The target was gamma-glutamylcyclotransferase from Methylosinus, with this sequence: MPLYFAYGANMDVAAMAVRCPHSRPLGLGRLARYRFAILETGYATVAPDARAQVHGLLYDLAVADVPALDRYEEIGRRLYRKVVQPVLRAPVGSARALVYIGTSTREGPAAPGYVENIVASARALGLPAAYIAFLESHAPNAQQRMSRR

The starting minibinder had this sequence: QELSEEQLLRVAKSSARRSMKQLPKKKARKILKKLKKRVRENYGPYLSKEMKEKIEKFFKEAEEEL

Backbone model:
């Protein structure tokens, strides 16, 4: 069964259990040499960045669930492609996992409420505080507040 | 390496509460029932008896709030 690395909305384990009913969460992972970003569509991607890493959740993805996951990722209207990347596991090791990466590199403000939901999942998973703060900085209200100050 | 039972409980509670908050009550009930069933079926084999009881209690209380 393939592994799947979730770095955005699918870190929400309960929603993922509905979306992919035969798959289960395994543990925390890190995608090295990428950074989290928000596309101009308002949804998350990862972009190459030699100095960064993306924190997320690895799933044991049932083969039967792959079509449903692929359909969900098309919510972005063909803005994503599926690749296989090495993902670092806690506490040690790595595994190859499916990652959905945006095809565009144009960044923009997040859809209302979107980043806030990702942050809630990240907190519940216990991701590092500094990484959670980084995610929060992508929220539209946080960006507006910083601009005015 | 694997998610702890506490992490899984925390994630499930967080996700359920957000769904209840963001959706109309009728839709929230449907999602909550689906969530409860999937958590029991997909994660239950990997959970202690005590943790399964905590999760069932949480969903019961959440349904009563709706």
């Amino acid at each position: 069964m393939p592994l799947y690395f979730a770095y955005g909305a699918n870190m929400d384990v309960a929603a993922m259990a509905v979306r992919c009913p035969h798959s289960r969460p395994l543990g925390l992972g890190r995608l090295a040499r990428y950074r989290f970003a928000i596309l101009e569509t308002g949804y998350a991607t990862v972009a190459p960045d030699a100095r960064a890493q993306v924190h997320g959740l690895l799933y044991d993805l049932a083969v039967a669930d792959v079509p449903a996951l692929d359909r969900y990722e098309e919510i972005g209207r063909r803005l994503y492609r599926k690749v296989v990347q090495p993902v670092l596991r806690a506490p040690v090791g790595s595994a190859r996992a499916l990652v959905y990466i945006g095809t565009s590199t144009r960044e923009g403000p997040a859809a209302p409420g979107y980043v806030e939901n990702i942050v809630a999942s990240a907190r519940a998973l216990g991701l590092p505080a500094a990484y959670i703060a980084f995610l929060e900085s992508h929220a539209p209200n946080a960006q507006q507040r910083m601009s005015r100050r | 390496q694997e998610l702890s039972e506490e992490q899984l409980l925390r994630v499930a509670k967080s996700s359920a509460r957000r769904s209840m908050k963001q959706l109309p009550k009728k839709k929230a009930r449907k999602i909550l029932k689906k969530l409860k069933k999937r958590v029991r079926e997909n994660y239950g084999p990997y959970l202690s008896k005590e943790m399964k009881e905590k999760i069932e209690k949480f969903f019961k209380e959440a349904e009563e709030e709706l």

Every structure and outcome here came from computational prediction, and none was measured in a lab.

The first trial paired S15R in the binder's first helix with N42H in its second. The starting design, the incumbent at this point, had no reliable placement on the target, so neither Ser15 nor Asn42 had known partners. With both mutations in place, predicted binding was weaker than for the incumbent. The variant could not be placed reliably either, and the loss could not be assigned to one mutation.

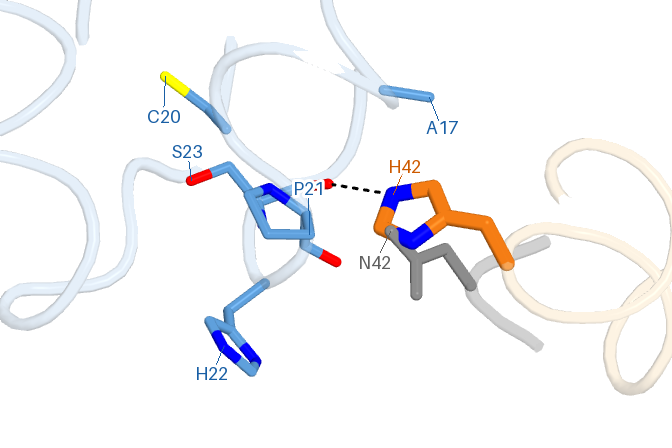
N42H is shown with the old side chain in gray, the new one in orange, and target residues including Ala17, Pro21 and His22 in blue. Throughout, dashed lines are the polar contacts of just the one model drawn; some don't hold up in repeat predictions, and the text doesn't count them.

The second trial combined E2W, in the binder's N-terminal loop, with R18V in the first helix, replacing two charged residues whose contacts were unknown. Carrying the pair, the binder was predicted to bind worse than the incumbent. Its position stayed uncertain, suggesting that extra hydrophobic surface was not in itself enough to anchor it.

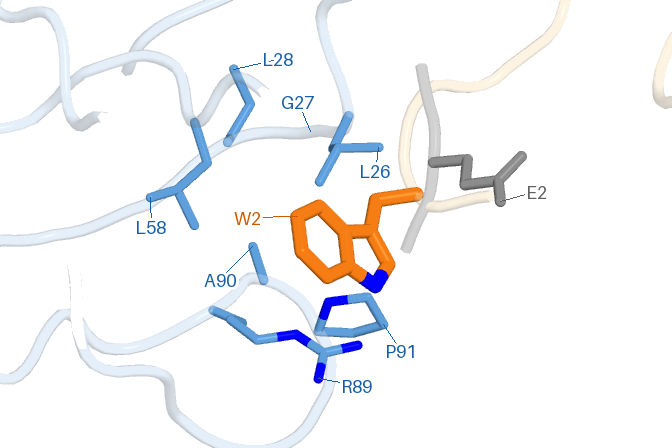
E2W is shown with target residues including Leu26, Leu28, Ala90 and Pro91.

In the third trial, L35E put a carboxylate on the second helix in place of binder Leu35, which had no established partners. The mutation left the design a weaker binder in the prediction. No trustworthy contacts emerged, but a charge may have been unwelcome where a nonpolar side chain had stood.

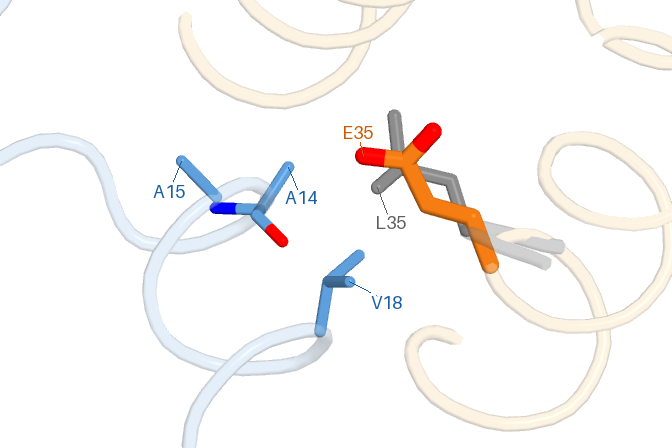
L35E is shown with target Ala14, Ala15 and Val18.

The fourth trial, R10M, exchanged binder Arg10 in the first helix, its contacts undetermined, for a long uncharged side chain. With R10M in place, computed binding was weaker than for the incumbent. The structure remained too uncertain to say why.

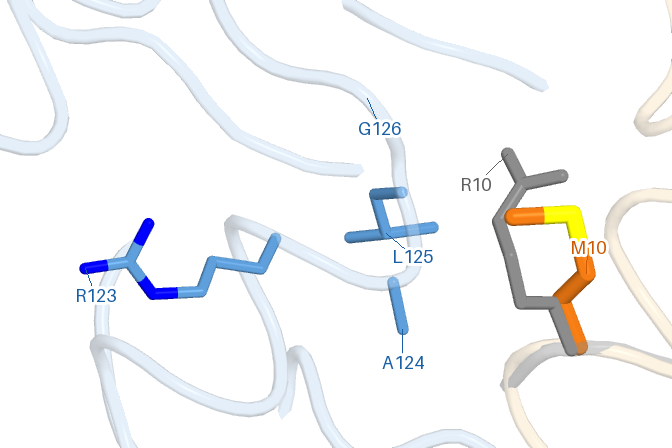
R10M is shown with target Arg123, Ala124, Leu125 and Gly126.

The fifth trial made R38K and Y43S in the second helix, keeping a positive charge and removing an aromatic ring at positions with no assignable contacts. Carrying both, the binder was expected to bind much like the incumbent, which was retained. The variant also lacked a settled placement, so the tie said little about either side chain.

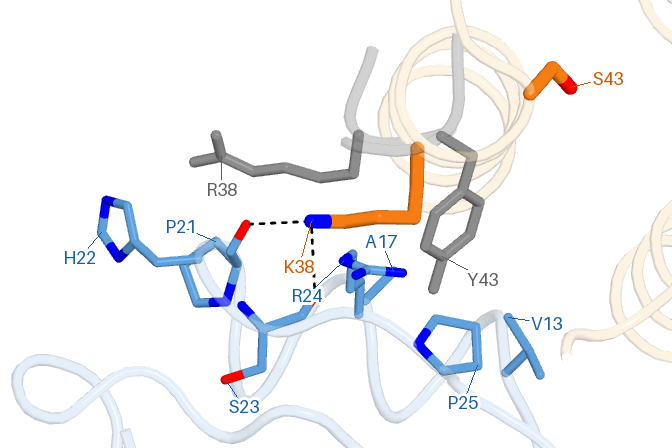
R38K and Y43S are shown with target residues including Val13, Ala17, Pro21 and Arg24.

The sixth trial joined E2L in the loop to Y43E in the second helix, in effect relocating a negative charge. What binder Glu2 and Tyr43 touched was unresolved. The pair left the design a weaker predicted binder, with no dependable contacts to show which mutation was responsible.

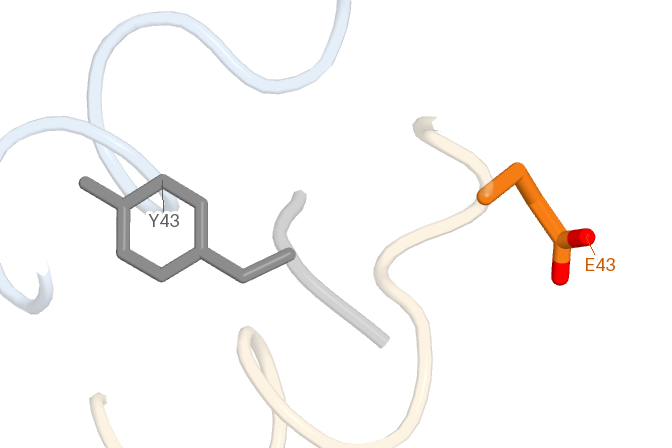
Y43E is shown with the old binder laid onto the new pose and no target residue close enough to draw.

The seventh trial changed binder Tyr43 alone, its partners still unknown, with Y43I substituting a branched aliphatic side chain. With it in place, modelled binding was about the same as for the incumbent, and the mutation was not kept. The ring seemed to matter little in a binder that had no definite position.

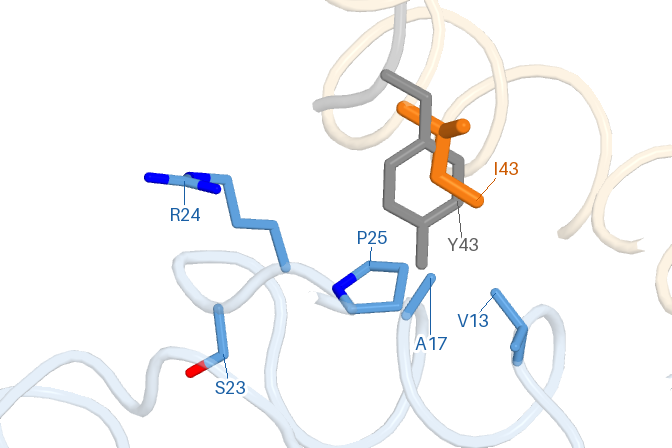
Y43I is shown with target residues including Val13, Ala17, Arg24 and Pro25.

The eighth trial combined L35V and N42D in the second helix, shortening one side chain and making another acidic, neither with known contacts. Carrying these, the binder was predicted to bind worse than the incumbent. Its placement was again doubtful. Valine's shorter reach, the new charge, or the modest helix propensity of both replacements could have contributed.

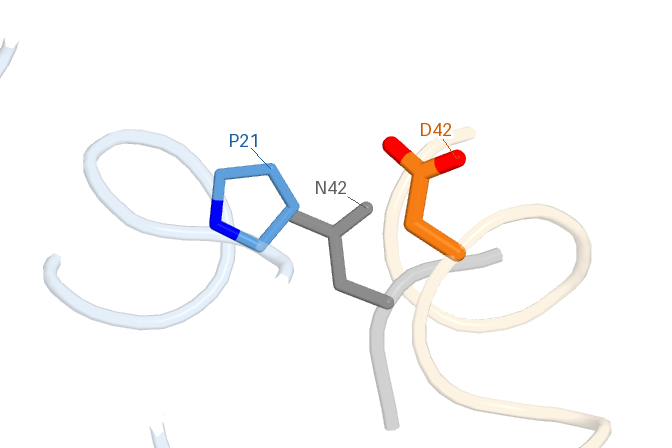
N42D is shown with target Pro21, the old binder laid onto the new pose.

In the ninth trial, Q7M replaced the amide of binder Gln7, a first-helix residue without identified partners, with a thioether of similar length. The mutation left the design an about equally good binder by prediction, and the incumbent stayed. There was still no credible interface to interpret.

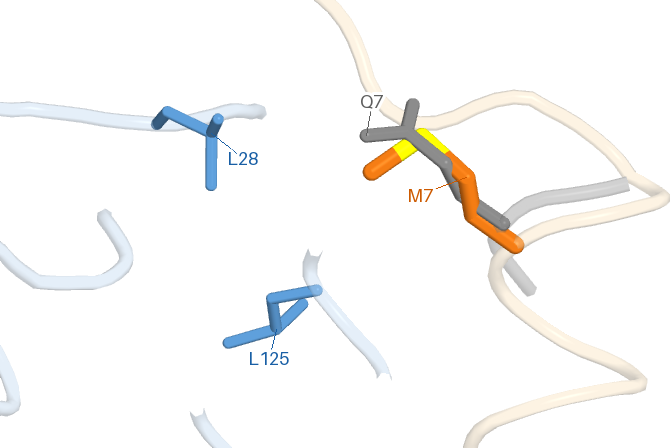
Q7M is shown with target Leu28 and Leu125.

The tenth trial, Q1D, put an acidic residue at the binder's N-terminus, where the contacts of Gln1 were undefined. With Q1D in place, binding was computed to be weaker than for the incumbent. The uncertain structure offered no explanation.

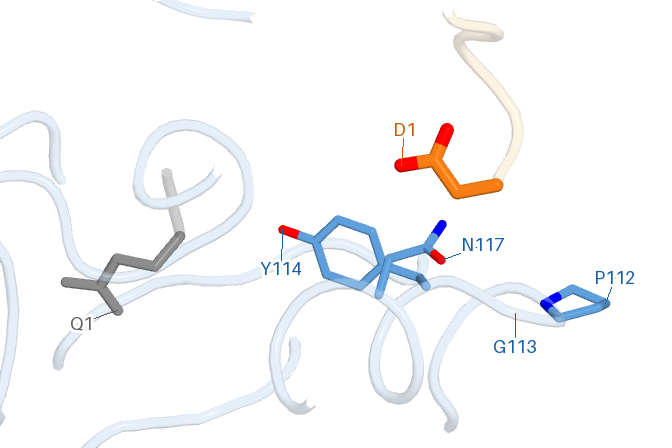
Q1D is shown with target Pro112, Gly113, Tyr114 and Asn117, the old binder laid onto the new pose.

The eleventh trial, L35Y, put an aromatic ring on the second helix in place of binder Leu35, whose partners were unknown. Carrying L35Y, the binder was predicted to bind far better, and it became the incumbent. It now had a well-defined position, with Tyr35 lying against Ala14, Ala15 and Val18 of a target helix. Alanines leave room on a helix surface, and the broad ring probably covered this nonpolar patch more fully than leucine or valine, without the cost of burying glutamate's charge.

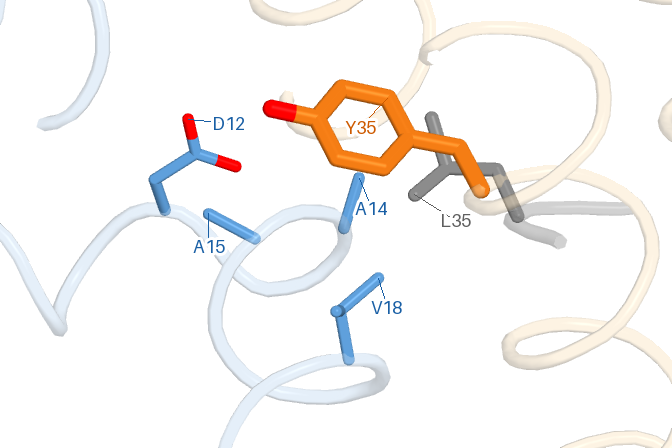
L35Y is shown with target Asp12, Ala14, Ala15 and Val18.

The twelfth trial made L3V in the N-terminal loop. Binder Leu3 rested against Pro25 and Leu57 in the target's strands, and its backbone hydrogen-bonded to that of target Leu26. The mutation left the design a far weaker predicted binder than the incumbent. The defined placement was lost. Valine is shorter and branches nearer the backbone, so it may have failed to reach the hydrophobic surface that held the loop in register.

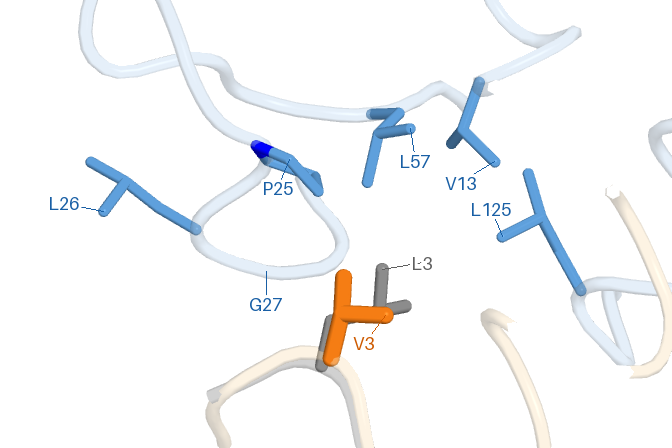
L3V is shown with target residues including Pro25, Leu26 and Leu57.

The thirteenth trial introduced a phenylalanine into each helix, through V11F and R38F. Binder Val11 sat among target Asp12, Val13, Ala124 and Leu125, while binder Arg38 lay against target Ala17 and Val18. With both in place, predicted binding was far weaker than for the incumbent. The binder could no longer be positioned with confidence. Crowding at the enclosed position 11 was a plausible cause, though neither mutation was tested alone.

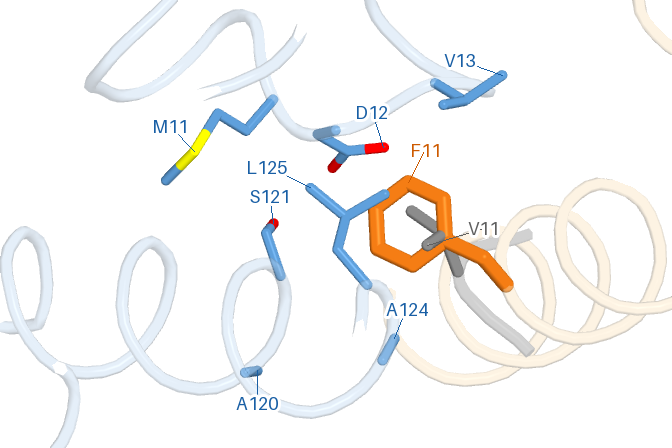
V11F is shown with target residues including Asp12, Val13, Ala124 and Leu125.

The fourteenth trial was R18N, in the first helix. Binder Arg18 formed a salt bridge with target Asp12, hydrogen-bonded to target Asn117, and leaned on both that residue and target Ala120. Carrying R18N, the binder was expected to bind worse than the incumbent. The asparagine only grazed target Asn117 and Ala120, and the salt bridge and hydrogen bond were gone. The site apparently called for arginine's length and charge, which the earlier valine also lacked.

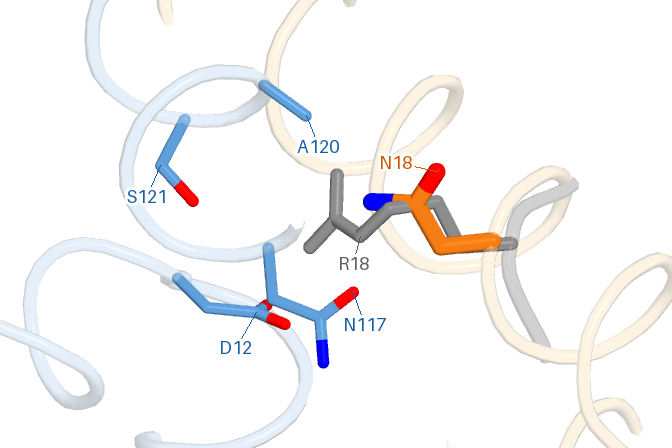
R18N is shown with target Asp12, Asn117, Ala120 and Ser121.

The fifteenth trial, K34H, altered binder Lys34 in the second helix, which lay against target Val18. The mutation left the design a far weaker binder in the prediction. No reliable placement remained, a larger effect than that modest contact could explain. A rigid, polar ring may have fitted poorly where an aliphatic chain had been.

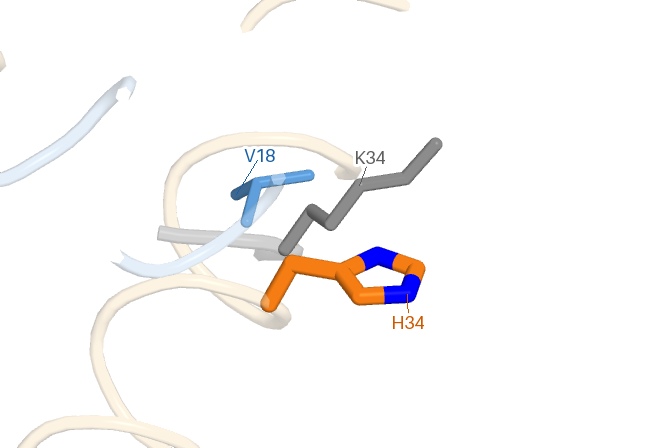
K34H is shown with target Val18.

In the sixteenth trial, A12V enlarged binder Ala12, a first-helix residue that just brushed target Val13 and Ala14. With A12V in place, modelled binding was stronger, and this variant, still carrying L35Y, became the incumbent. The valine touched the same residues just as lightly, so the contacts did not explain the gain. It may have improved packing within the binder.

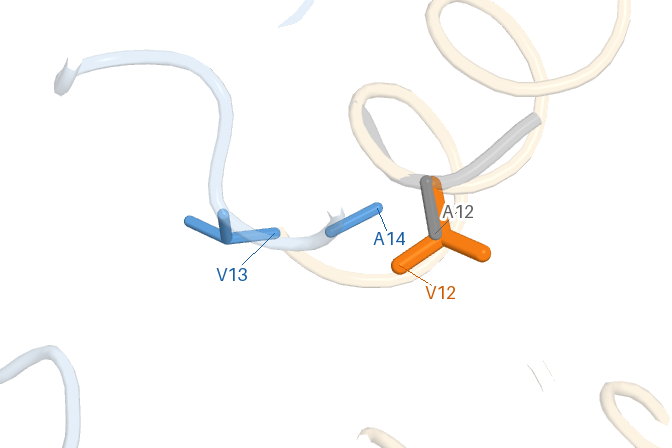
A12V is shown with target Val13 and Ala14.

The seventeenth trial removed two positive charges from the second helix with K34L and R38A. Binder Lys34 rested on target Val18, while binder Arg38 lay across target Ala17 and Val18 and hydrogen-bonded to the latter's backbone. Carrying both mutations, the binder was predicted to bind better than the incumbent, and replaced it. Leu34 only skimmed target Val18, and Ala38 kept the packing without the hydrogen bond. Uncharged, helix-favoring residues may have suited this nonpolar patch, but neither mutation could be credited separately.

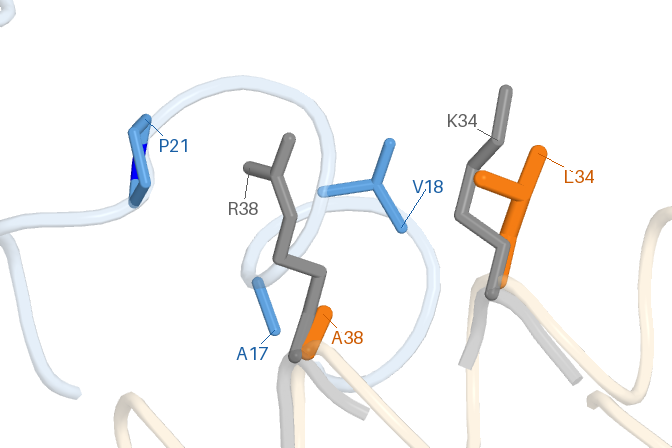
K34L and R38A are shown with target Ala17, Val18 and Pro21.

That variant was the best overall. It carried A12V, K34L, L35Y and R38A, had a confidently modelled interface, and was predicted to bind far better than the start. Its sequence was: QELSEEQLLRVVKSSARRSMKQLPKKKARKILKLYKKAVRENYGPYLSKEMKEKIEKFFKEAEEEL

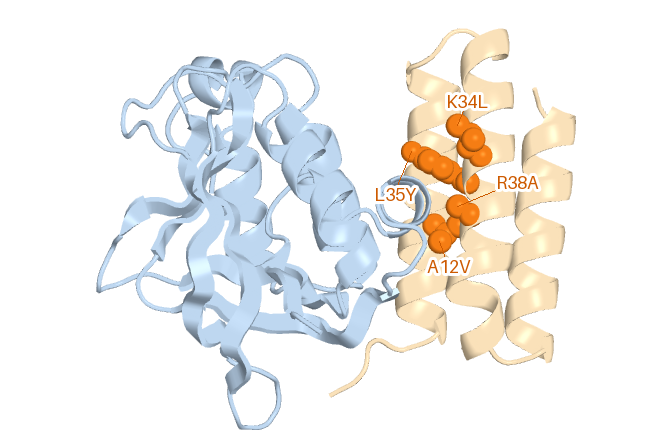
The final complex is shown with the target in pale blue, the binder in pale orange, and side chains that differ from the start as orange spheres.

Taken together, the predictions favored a binder that covered the target's Ala14, Ala15, Ala17 and Val18 with largely nonpolar side chains. Tyrosine at binder position 35 brought the largest gain, and leucine at 34 with alanine at 38 helped as a pair. Elsewhere on the binder, they favored leucine at 3 to reach the target's strands, valine over alanine at 12, and a long, positive arginine at 18 opposite target Asp12. A compact valine appeared to suit position 11.

The final model also showed hydrogen bonds from binder Gln1, Gln7, Arg10, Asn42 and Tyr43 to the target's backbone, from binder Ser15 to target Asp12, and from binder Gln22 to target Asn117. Their value was less certain, since none of these positions was varied in a well-placed binder.

The predictions argued against shortening binder Leu3 or Arg18, placing histidine at 34 or glutamate at 35, and installing phenylalanines at 11 and 38 together. They appeared to reward hydrophobic bulk where the target had room for it, alongside a salt bridge to target Asp12.